# Reshaping a nanobody against Dictyostelium mgp4

Our target came from GTPase activating protein homolog 4 (mgp4) of Dictyostelium discoideum: IPIEEIMFKQKSKFPNLDIPYILVLLVNLIKKLDNGMGMKTEGIFRIPGHTSEVNALKKLINEQGEYQFPPDLYSIHPIASLLKLWLREMPQPLIPNYVYDKSLECQSIEEFIVFFKFLPASNQKIITYLAGFLNELVQPDNVVTSKMNLDNVAMVFAPSFLRCDSQDMILANVDREKTLVKLIIEGYLKLS

Our binder began as this nanobody: EVQLVESGGGLVQPGGSLRLSCAASGFTFDDFAMGWFRQAPGQEREFVAYITWDSGETDYSDSAKGRFTISRDNAKNTVYLQMNSLKPEDTGVYFCAAATDYSTRGDFYNHWGQGTQVTVSS

Folding the sequences together gives this model.
């Protein structure tokens, strides 16, 4: 479902929320679980949740819409996996294909902002929200325990931000996609 | 040029074992999650197993769990599938695939090998 349709459908329940509620739900769960230590989980976003648990979570959310998880039934890894999966399943990537090549040429957040400000408003808000969360995730007091530094996080999240349409260029662009996501995370305050 | 080359397929009796190998070249192997998929004639390609890029975290389809083991040797740029207790329903072409993130969904994998035939027949 396109972002605009999601935002239209959720407006009656969440009239003041300007990004898809599922993103807020999953991010908040990560922050609250494990007695508030969820972002310190070793290998978060790198270690996969078990496929059966991720599928069960996805089915539960799809069937019931908004659902409050019993915290004791789920570990961090399935929730983290579902967040990445949800972003990858969107019909269009967060960074639209028409700016893909230009985005990979960026050497600074200022160069990225040149076209970011012309993206659809929903894309801008979601990118800014995720960049802020990921910036918090990679702070030293989390990384010392999680072992997920900026490089690691940018690597595993690149497919959630960008899609390469060219089969021949996917491997050639991996490092450049990672570099762009690092720029976005480091420079997220300038996105607003 | 990116290449994934599977080997080790063949004809085997029910209850037998095979070890498939997939040699990778043309990319930084350590940065990729690897998967095995299989396709029987007239069927859609189905997930068998994946392994993450450096930690060796793995998952399996229900049909493979307990019988198959995926592993990787990053020094040799190779991923393996050890298949034990083979059954006729395991027959098909087995494909190695690479992606920048792990998945059970084949459409998330962007590079594929040519496949190796596995036939389990009495």
């Amino acid at each position: 479902i396109p972002i605009e349709e999601i935002m239209f459908k959720q407006k009656s329940k969440f009239p003041n929320l300007d990004i898809p509620y599922i993103l807020v739900l999953l991010v908040n769960l990560i922050k609250k679980l494990d007695n508030g230590m969820g972002m310190k989980t070793e290998g978060i976003f790198r270690i996969p949740g078990h496929t059966s648990e991720v599928n069960a979570l996805k089915k539960l959310i799809n069937e019931q819409g908004e659902y409050q998880f019993p915290p004791d039934l789920y570990s961090i890894h399935p929730i983290a996996s579902l967040l990445k999966l949800w972003l990858r399943e969107m019909p269009q990537p967060l960074i639209p294909n028409y700016v893909y090549d230009k985005s990979l040429e960026c050497q600074s957040i200022e160069e990225f902002i040149v076209f970011f400000k012309f993206l659809p408003a929903s894309n801008q808000k979601i990118i800014t929200y995720l960049a802020g969360f990921l910036n918090e995730l990679v702070q030293p007091d989390n990384v010392v325990t999680s072992k997920m530094n900026l490089d690691n996080v940018a690597m595993v999240f690149a497919p959630s931000f960008l899609r390469c349409d060219s089969q021949d260029m996917i491997l050639a662009n991996v490092d450049r996609e990672k570099t762009l996501v690092k720029l976005i995370i480091e420079g997220y305050l300038k996105l607003s | 040029e990116v290449q994934l080359v599977e080997s080790g397929g063949g004809l085997v009796q029910p209850g037998g074992s095979l070890r498939l190998s997939c040699a990778a070249s043309g990319f930084t192997f350590d940065d990729f999650a690897m998967g095995w998929f299989r396709q029987a004639p007239g069927q859609e390609r189905e997930f068998v197993a994946y392994i993450t890029w450096d930690s060796g975290e793995t998952d399996y389809s229900d049909s493979a769990k307990g019988r198959f083991t995926i592993s990787r040797d990053n020094a040799k740029n190779t991923v393996y599938l050890q298949m034990n207790s083979l059954k006729p329903e395991d027959t098909g072409v087995y494909f190695c695939a690479a992606a920048t993130d792990y998945s059970t969904r084949g459409d998330f994998y962007n590079h594929w090998g040519q496949g190796t035939q596995v036939t389990v027949s009495s």

The target site combined a loop, Phe45 to His50, with helical surfaces bearing charged residues such as Lys84, Arg88 and Glu89 and hydrophobic ones such as Val156, Ile170, Leu171 and Val174. Both chains were numbered sequentially, without an antibody scheme.

Every structure and binding outcome here was computed rather than measured. The starting nanobody could not be placed reliably on the target.

## 1. Isoleucine in place of Asp31, glutamine in place of Thr100

We began in CDR1 and CDR3, where neither residue had contacts we could trust. What this variant did to predicted binding, relative to the start, was reduce it. Its placement was also uncertain, so contacts offered no explanation, and the start remained the working design.

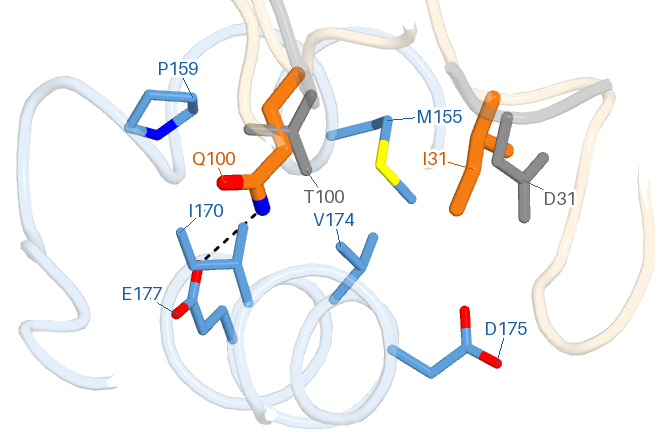
Ile31 and Gln100 (orange) replace the old side chains (gray), with target residues including Met155, Val174 and Glu177 (blue). In every panel, a dashed line is a polar contact in that particular model; a bond that most other predictions lack is treated as absent in the text.

## 2. Phenylalanine in place of Thr52, tyrosine in place of Asn110

These CDR2 and CDR3 residues likewise had no dependable partners. With both mutations applied, predicted binding went down. The added rings produced no credible pose to interpret, and neither was kept.

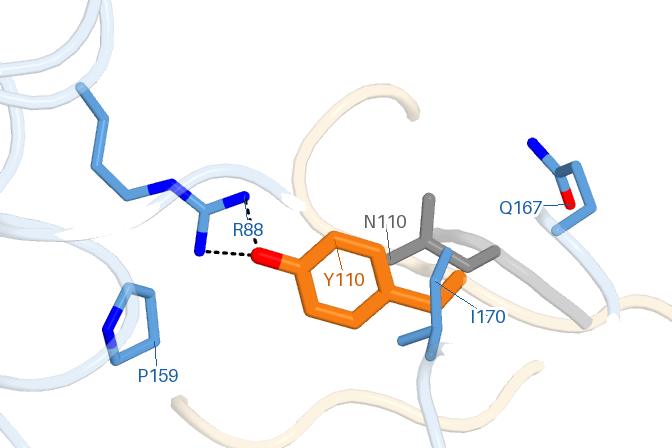
Tyrosine in place of Asn110, with target Arg88, Pro159, Gln167 and Ile170.

## 3. Arginine in place of Thr100, aspartate in place of Asn110

Here two neutral CDR3 residues, still without defined contacts, became charged. The nanobody was predicted to bind better, and this became the working design.

Now we had a pose. Arg100 lay against target Val174 and formed a salt bridge with target Glu177, while Asp110 met target Ile170. Arginine's long stem and charged tip plausibly suited that mixed surface, though either mutation could have contributed.

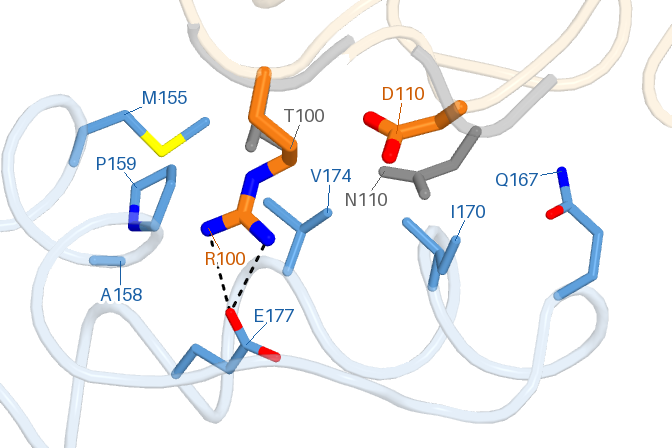
The new Arg100 and Asp110, with target residues including Ile170, Val174 and Glu177.

## 4. Methionine in place of Phe32

In CDR1, Phe32 rested on target Leu171 and Val174. There was reason to expect that methionine made binding neither stronger nor weaker. Met32 retained only Leu171, while binder Tyr102 gained contact with target Lys84, perhaps compensating. Phenylalanine stayed.

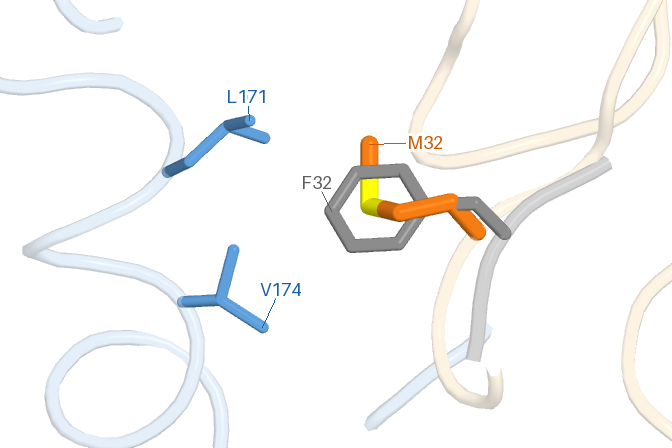
Methionine in place of Phe32, with target Leu171 and Val174.

## 5. Serine in place of Arg100

Arg100, remember, touched target Val174 and paired with target Glu177. With serine present, the nanobody's predicted hold loosened sharply. No reliable pose remained, suggesting that a short, neutral side chain could not supply arginine's reach or charge. We kept arginine.

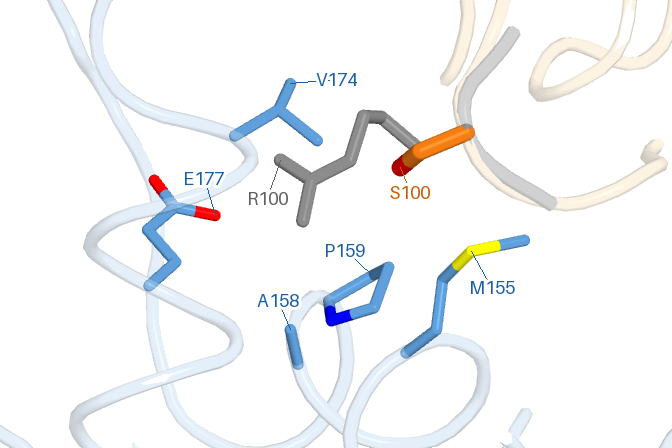
Serine in place of Arg100, with target residues including Pro159, Val174 and Glu177.

## 6. Glutamate in place of Trp53

Over in CDR2, Trp53 leaned on target Arg46 and Val156. What glutamate did to predicted binding was reduce it slightly, so tryptophan stayed.

You might have expected a salt bridge with Arg46, but Glu53 only grazed both target residues. New contacts may have softened the loss of the ring: binder Asp101 met target Val156, and binder Phe108 made a backbone hydrogen bond with target Arg88.

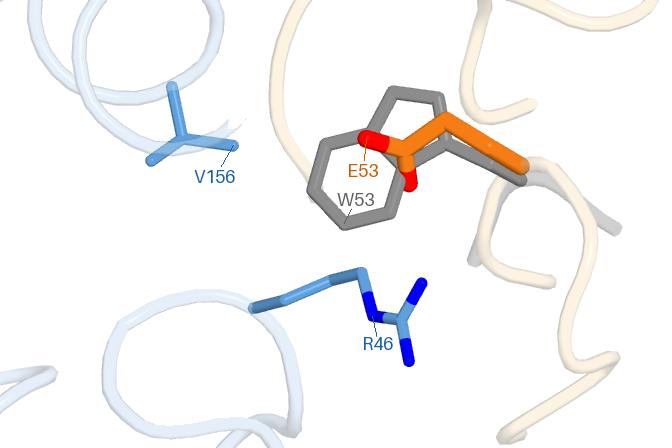
Glutamate in place of Trp53, with target Arg46 and Val156.

## 7. Tryptophan in place of Phe32

We returned to Phe32, seated on target Leu171 and Val174. When tryptophan went in, predicted binding went up, and the mutation was carried forward.

A larger ring seemed reasonable beside hydrophobic residues, but the contacts did not explain the gain. Trp32 only brushed that pair, and binder His111 lost its packing against target Leu171.

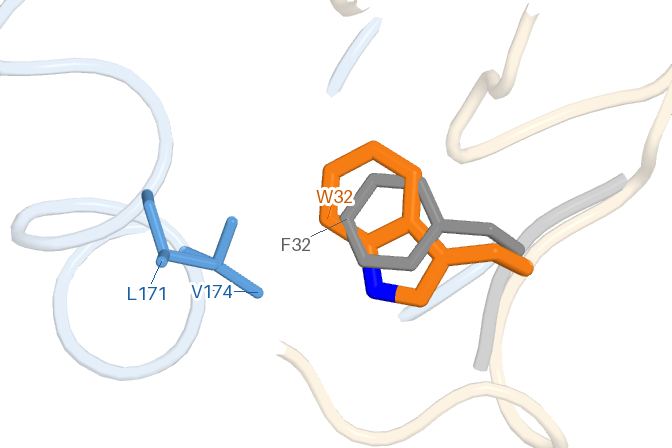
Tryptophan in place of Phe32, with target Leu171 and Val174.

## 8. Tyrosine in place of Asp101, asparagine in place of Ser103

In CDR3, Asp101 formed a salt bridge with target Lys84, while Ser103 had no consistent partner. With these mutations made, the nanobody was predicted to bind far worse. Its placement became unreliable, possibly through loss of the charge pair, although the two effects could not be separated. Both were dropped.

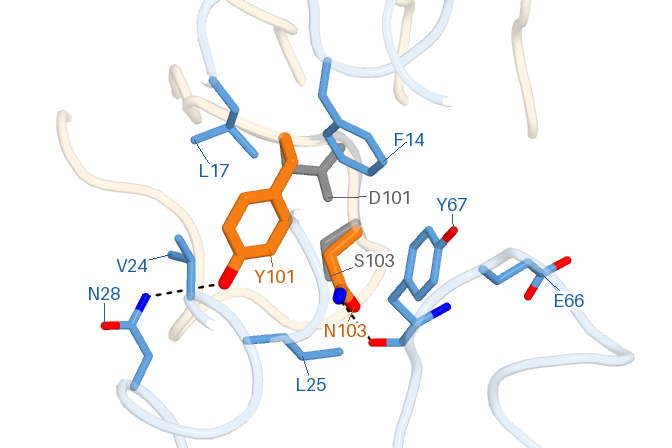
The new Tyr101 and Asn103, with the old binder overlaid on the new pose and target residues including Phe14, Leu25 and Tyr67.

## 9. Tryptophan in place of Ser103, glutamate in place of His111

Ser103 lacked a steady contact, and His111, also in CDR3, only skimmed target Gln167 and Ile170. There was reason to expect about the same binding from this pair, and the working design stood.

Trp103 settled against target Leu85 and Arg88, and Glu111 hydrogen-bonded to target Gln167. Binder Arg100 also reached target Pro159, and binder Tyr102 reached target Ser81 and Lys84, but binder Phe108 left target Leu85. Extra contacts alone evidently guaranteed nothing.

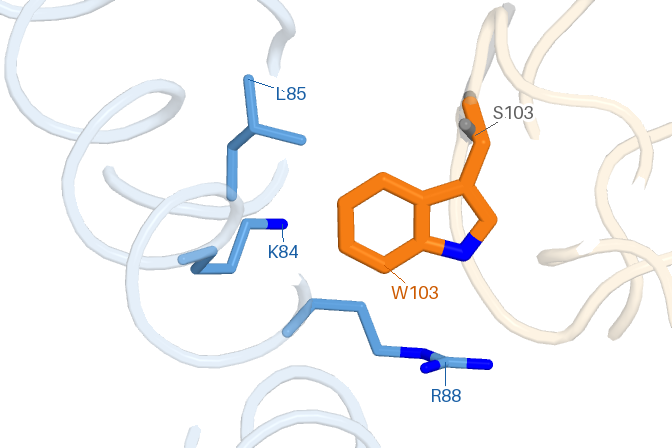
Tryptophan in place of Ser103, with target Lys84, Leu85 and Arg88.

## 10. Glutamate in place of both Asp101 and Phe108

Asp101 paired with target Lys84, and Phe108, further along CDR3, covered target Leu85 and Arg88. With both glutamates present, the modelled hold loosened greatly, and no trustworthy pose survived. The longer acid may have fitted the salt bridge poorly, or replacing a ring with a charge may have spoiled the packing. Neither was retained.

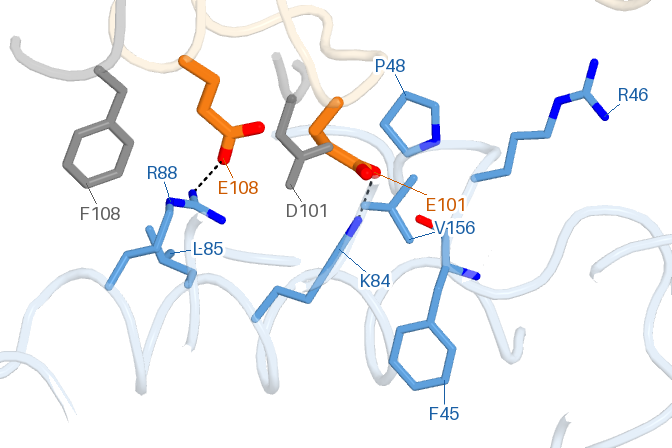
The new Glu101 and Glu108, with target residues including Lys84, Leu85 and Arg88.

## 11. Tyrosine in place of both Ser103 and His111

Again, Ser103 had no regular partner, and His111 lightly touched target Gln167 and Ile170. What this variant did to predicted binding was improve it greatly, making it the working design.

Tyr103 lay against target Arg88, and Tyr111 against target Ile170 and Leu171. Binder Tyr102 gained target Ser81, while binder Phe108 lost target Leu85. Since variant 9 had also put a ring at 103, hydrophobic packing at 111 was a tempting explanation, but neither tyrosine was tested alone.

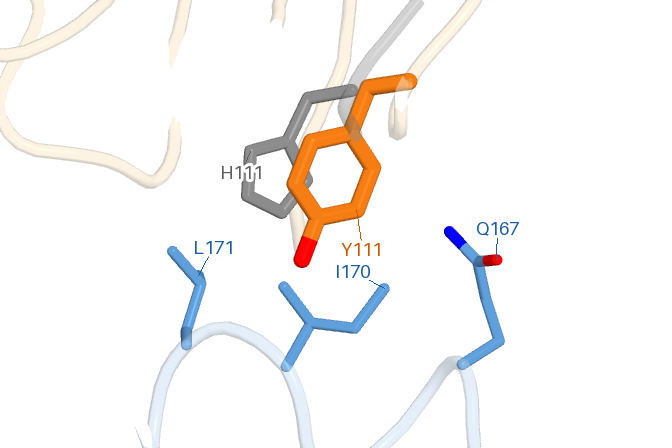
Tyrosine in place of His111, with target Gln167, Ile170 and Leu171.

## 12. Tyrosine in place of Arg100, aspartate in place of Tyr111

In this working design, Arg100 touched target Val174 without its earlier salt bridge, and Tyr111 covered target Ile170 and Leu171. Once these mutations were applied, computed binding fell steeply and the pose became uncertain. Losing arginine and bringing an acid to a hydrophobic patch could each have hurt. Both mutations were discarded.

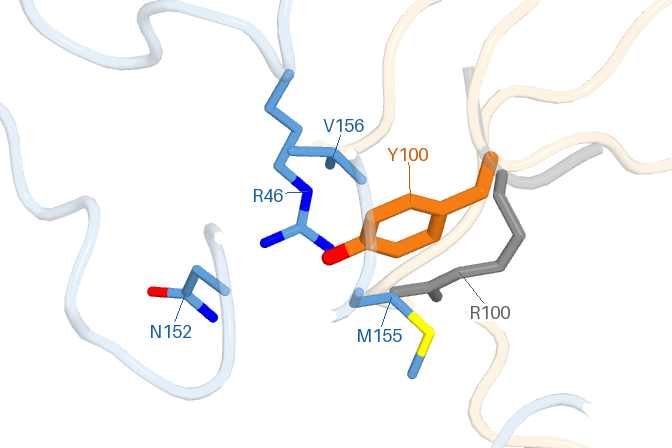
Tyrosine in place of Arg100, with the old binder overlaid on the new pose and target Arg46, Asn152, Met155 and Val156.

## 13. Phenylalanine in place of Tyr50

Tyr50, in CDR2, sat against target Pro48. With its hydroxyl removed, the nanobody was predicted to bind about equally well. Phe50 preserved the proline contact, suggesting that the ring was sufficient. Tyrosine stayed.

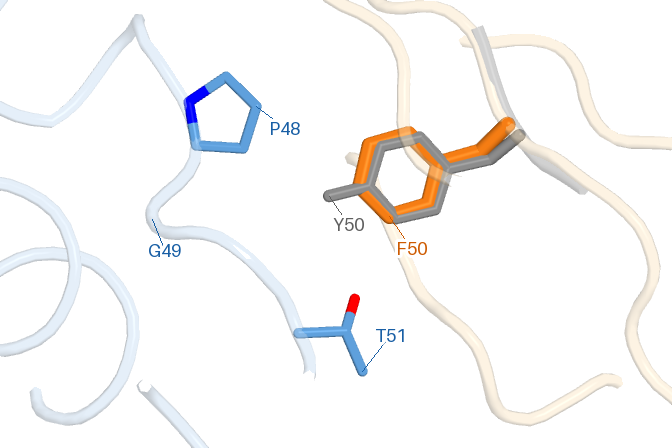
Phenylalanine in place of Tyr50, with target Pro48, Gly49 and Thr51.

## 14. Arginine in place of Phe27

Phe27, in CDR1, rested on target Leu171. There was reason to expect that arginine made binding much weaker, so it was not kept.

Arg27 formed a salt bridge with target Asp175, and the nanobody shifted. Its Phe29 gained target Leu171, and its Trp32 gained target Met155 and Val174. However, its Tyr50 and Glu57 left target Pro48, and its Asp59 lost a hydrogen bond to the backbone of target Thr51. The new charge pair apparently came at the expense of CDR2's contacts.

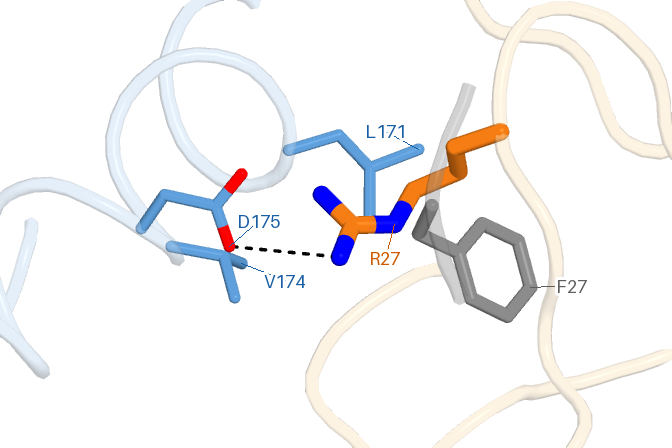
Arginine in place of Phe27, with the old binder overlaid on the new pose and target Leu171, Val174 and Asp175.

## What the predictions favored

The best design was variant 11, with far better predicted binding than the start, carrying Trp32, Arg100, Tyr103, Asp110 and Tyr111: EVQLVESGGGLVQPGGSLRLSCAASGFTFDDWAMGWFRQAPGQEREFVAYITWDSGETDYSDSAKGRFTISRDNAKNTVYLQMNSLKPEDTGVYFCAAARDYYTRGDFYDYWGQGTQVTVSS

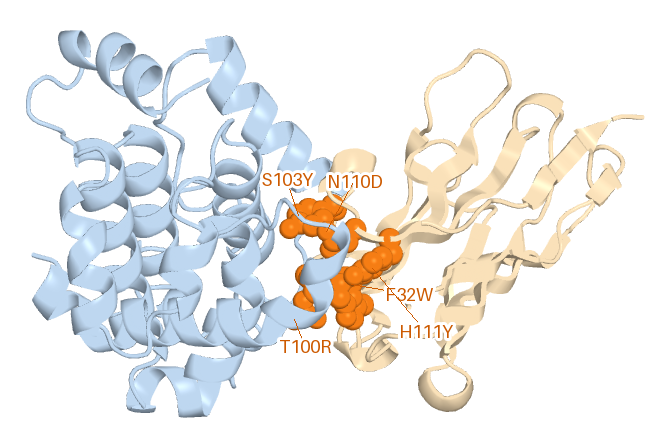
The whole final complex, with the target pale blue, the binder pale orange and side chains changed from the start as orange spheres.

So what did this target want? The predictions favored hydrophobic side chains around its Leu171, supplied by binder Val2, Phe27, Trp32 and Tyr111. Nearby, they favored arginine at 100 against target Val174, while binder Asp110 touched target Ile170 and made a backbone hydrogen bond with target Gln167.

On the charged helix, the favored design combined opposite charges with rings. Binder Asp101 and Arg105 paired with target Lys84 and Glu89, respectively, and binder Tyr103 and Phe108 lay against target Arg88. At the target's loop, Pro48 met the rings of binder Tyr50 and Tyr102, Arg46 met binder Trp53 and Asp54, and neighbouring Thr51 hydrogen-bonded to binder Asp59.

The predictions disfavored serine at binder position 100, arginine at 27 and, mildly, glutamate at 53. On the less direct evidence of paired mutations, they also argued against replacing Asp101 or trading the rings at 108 and 111 for acids.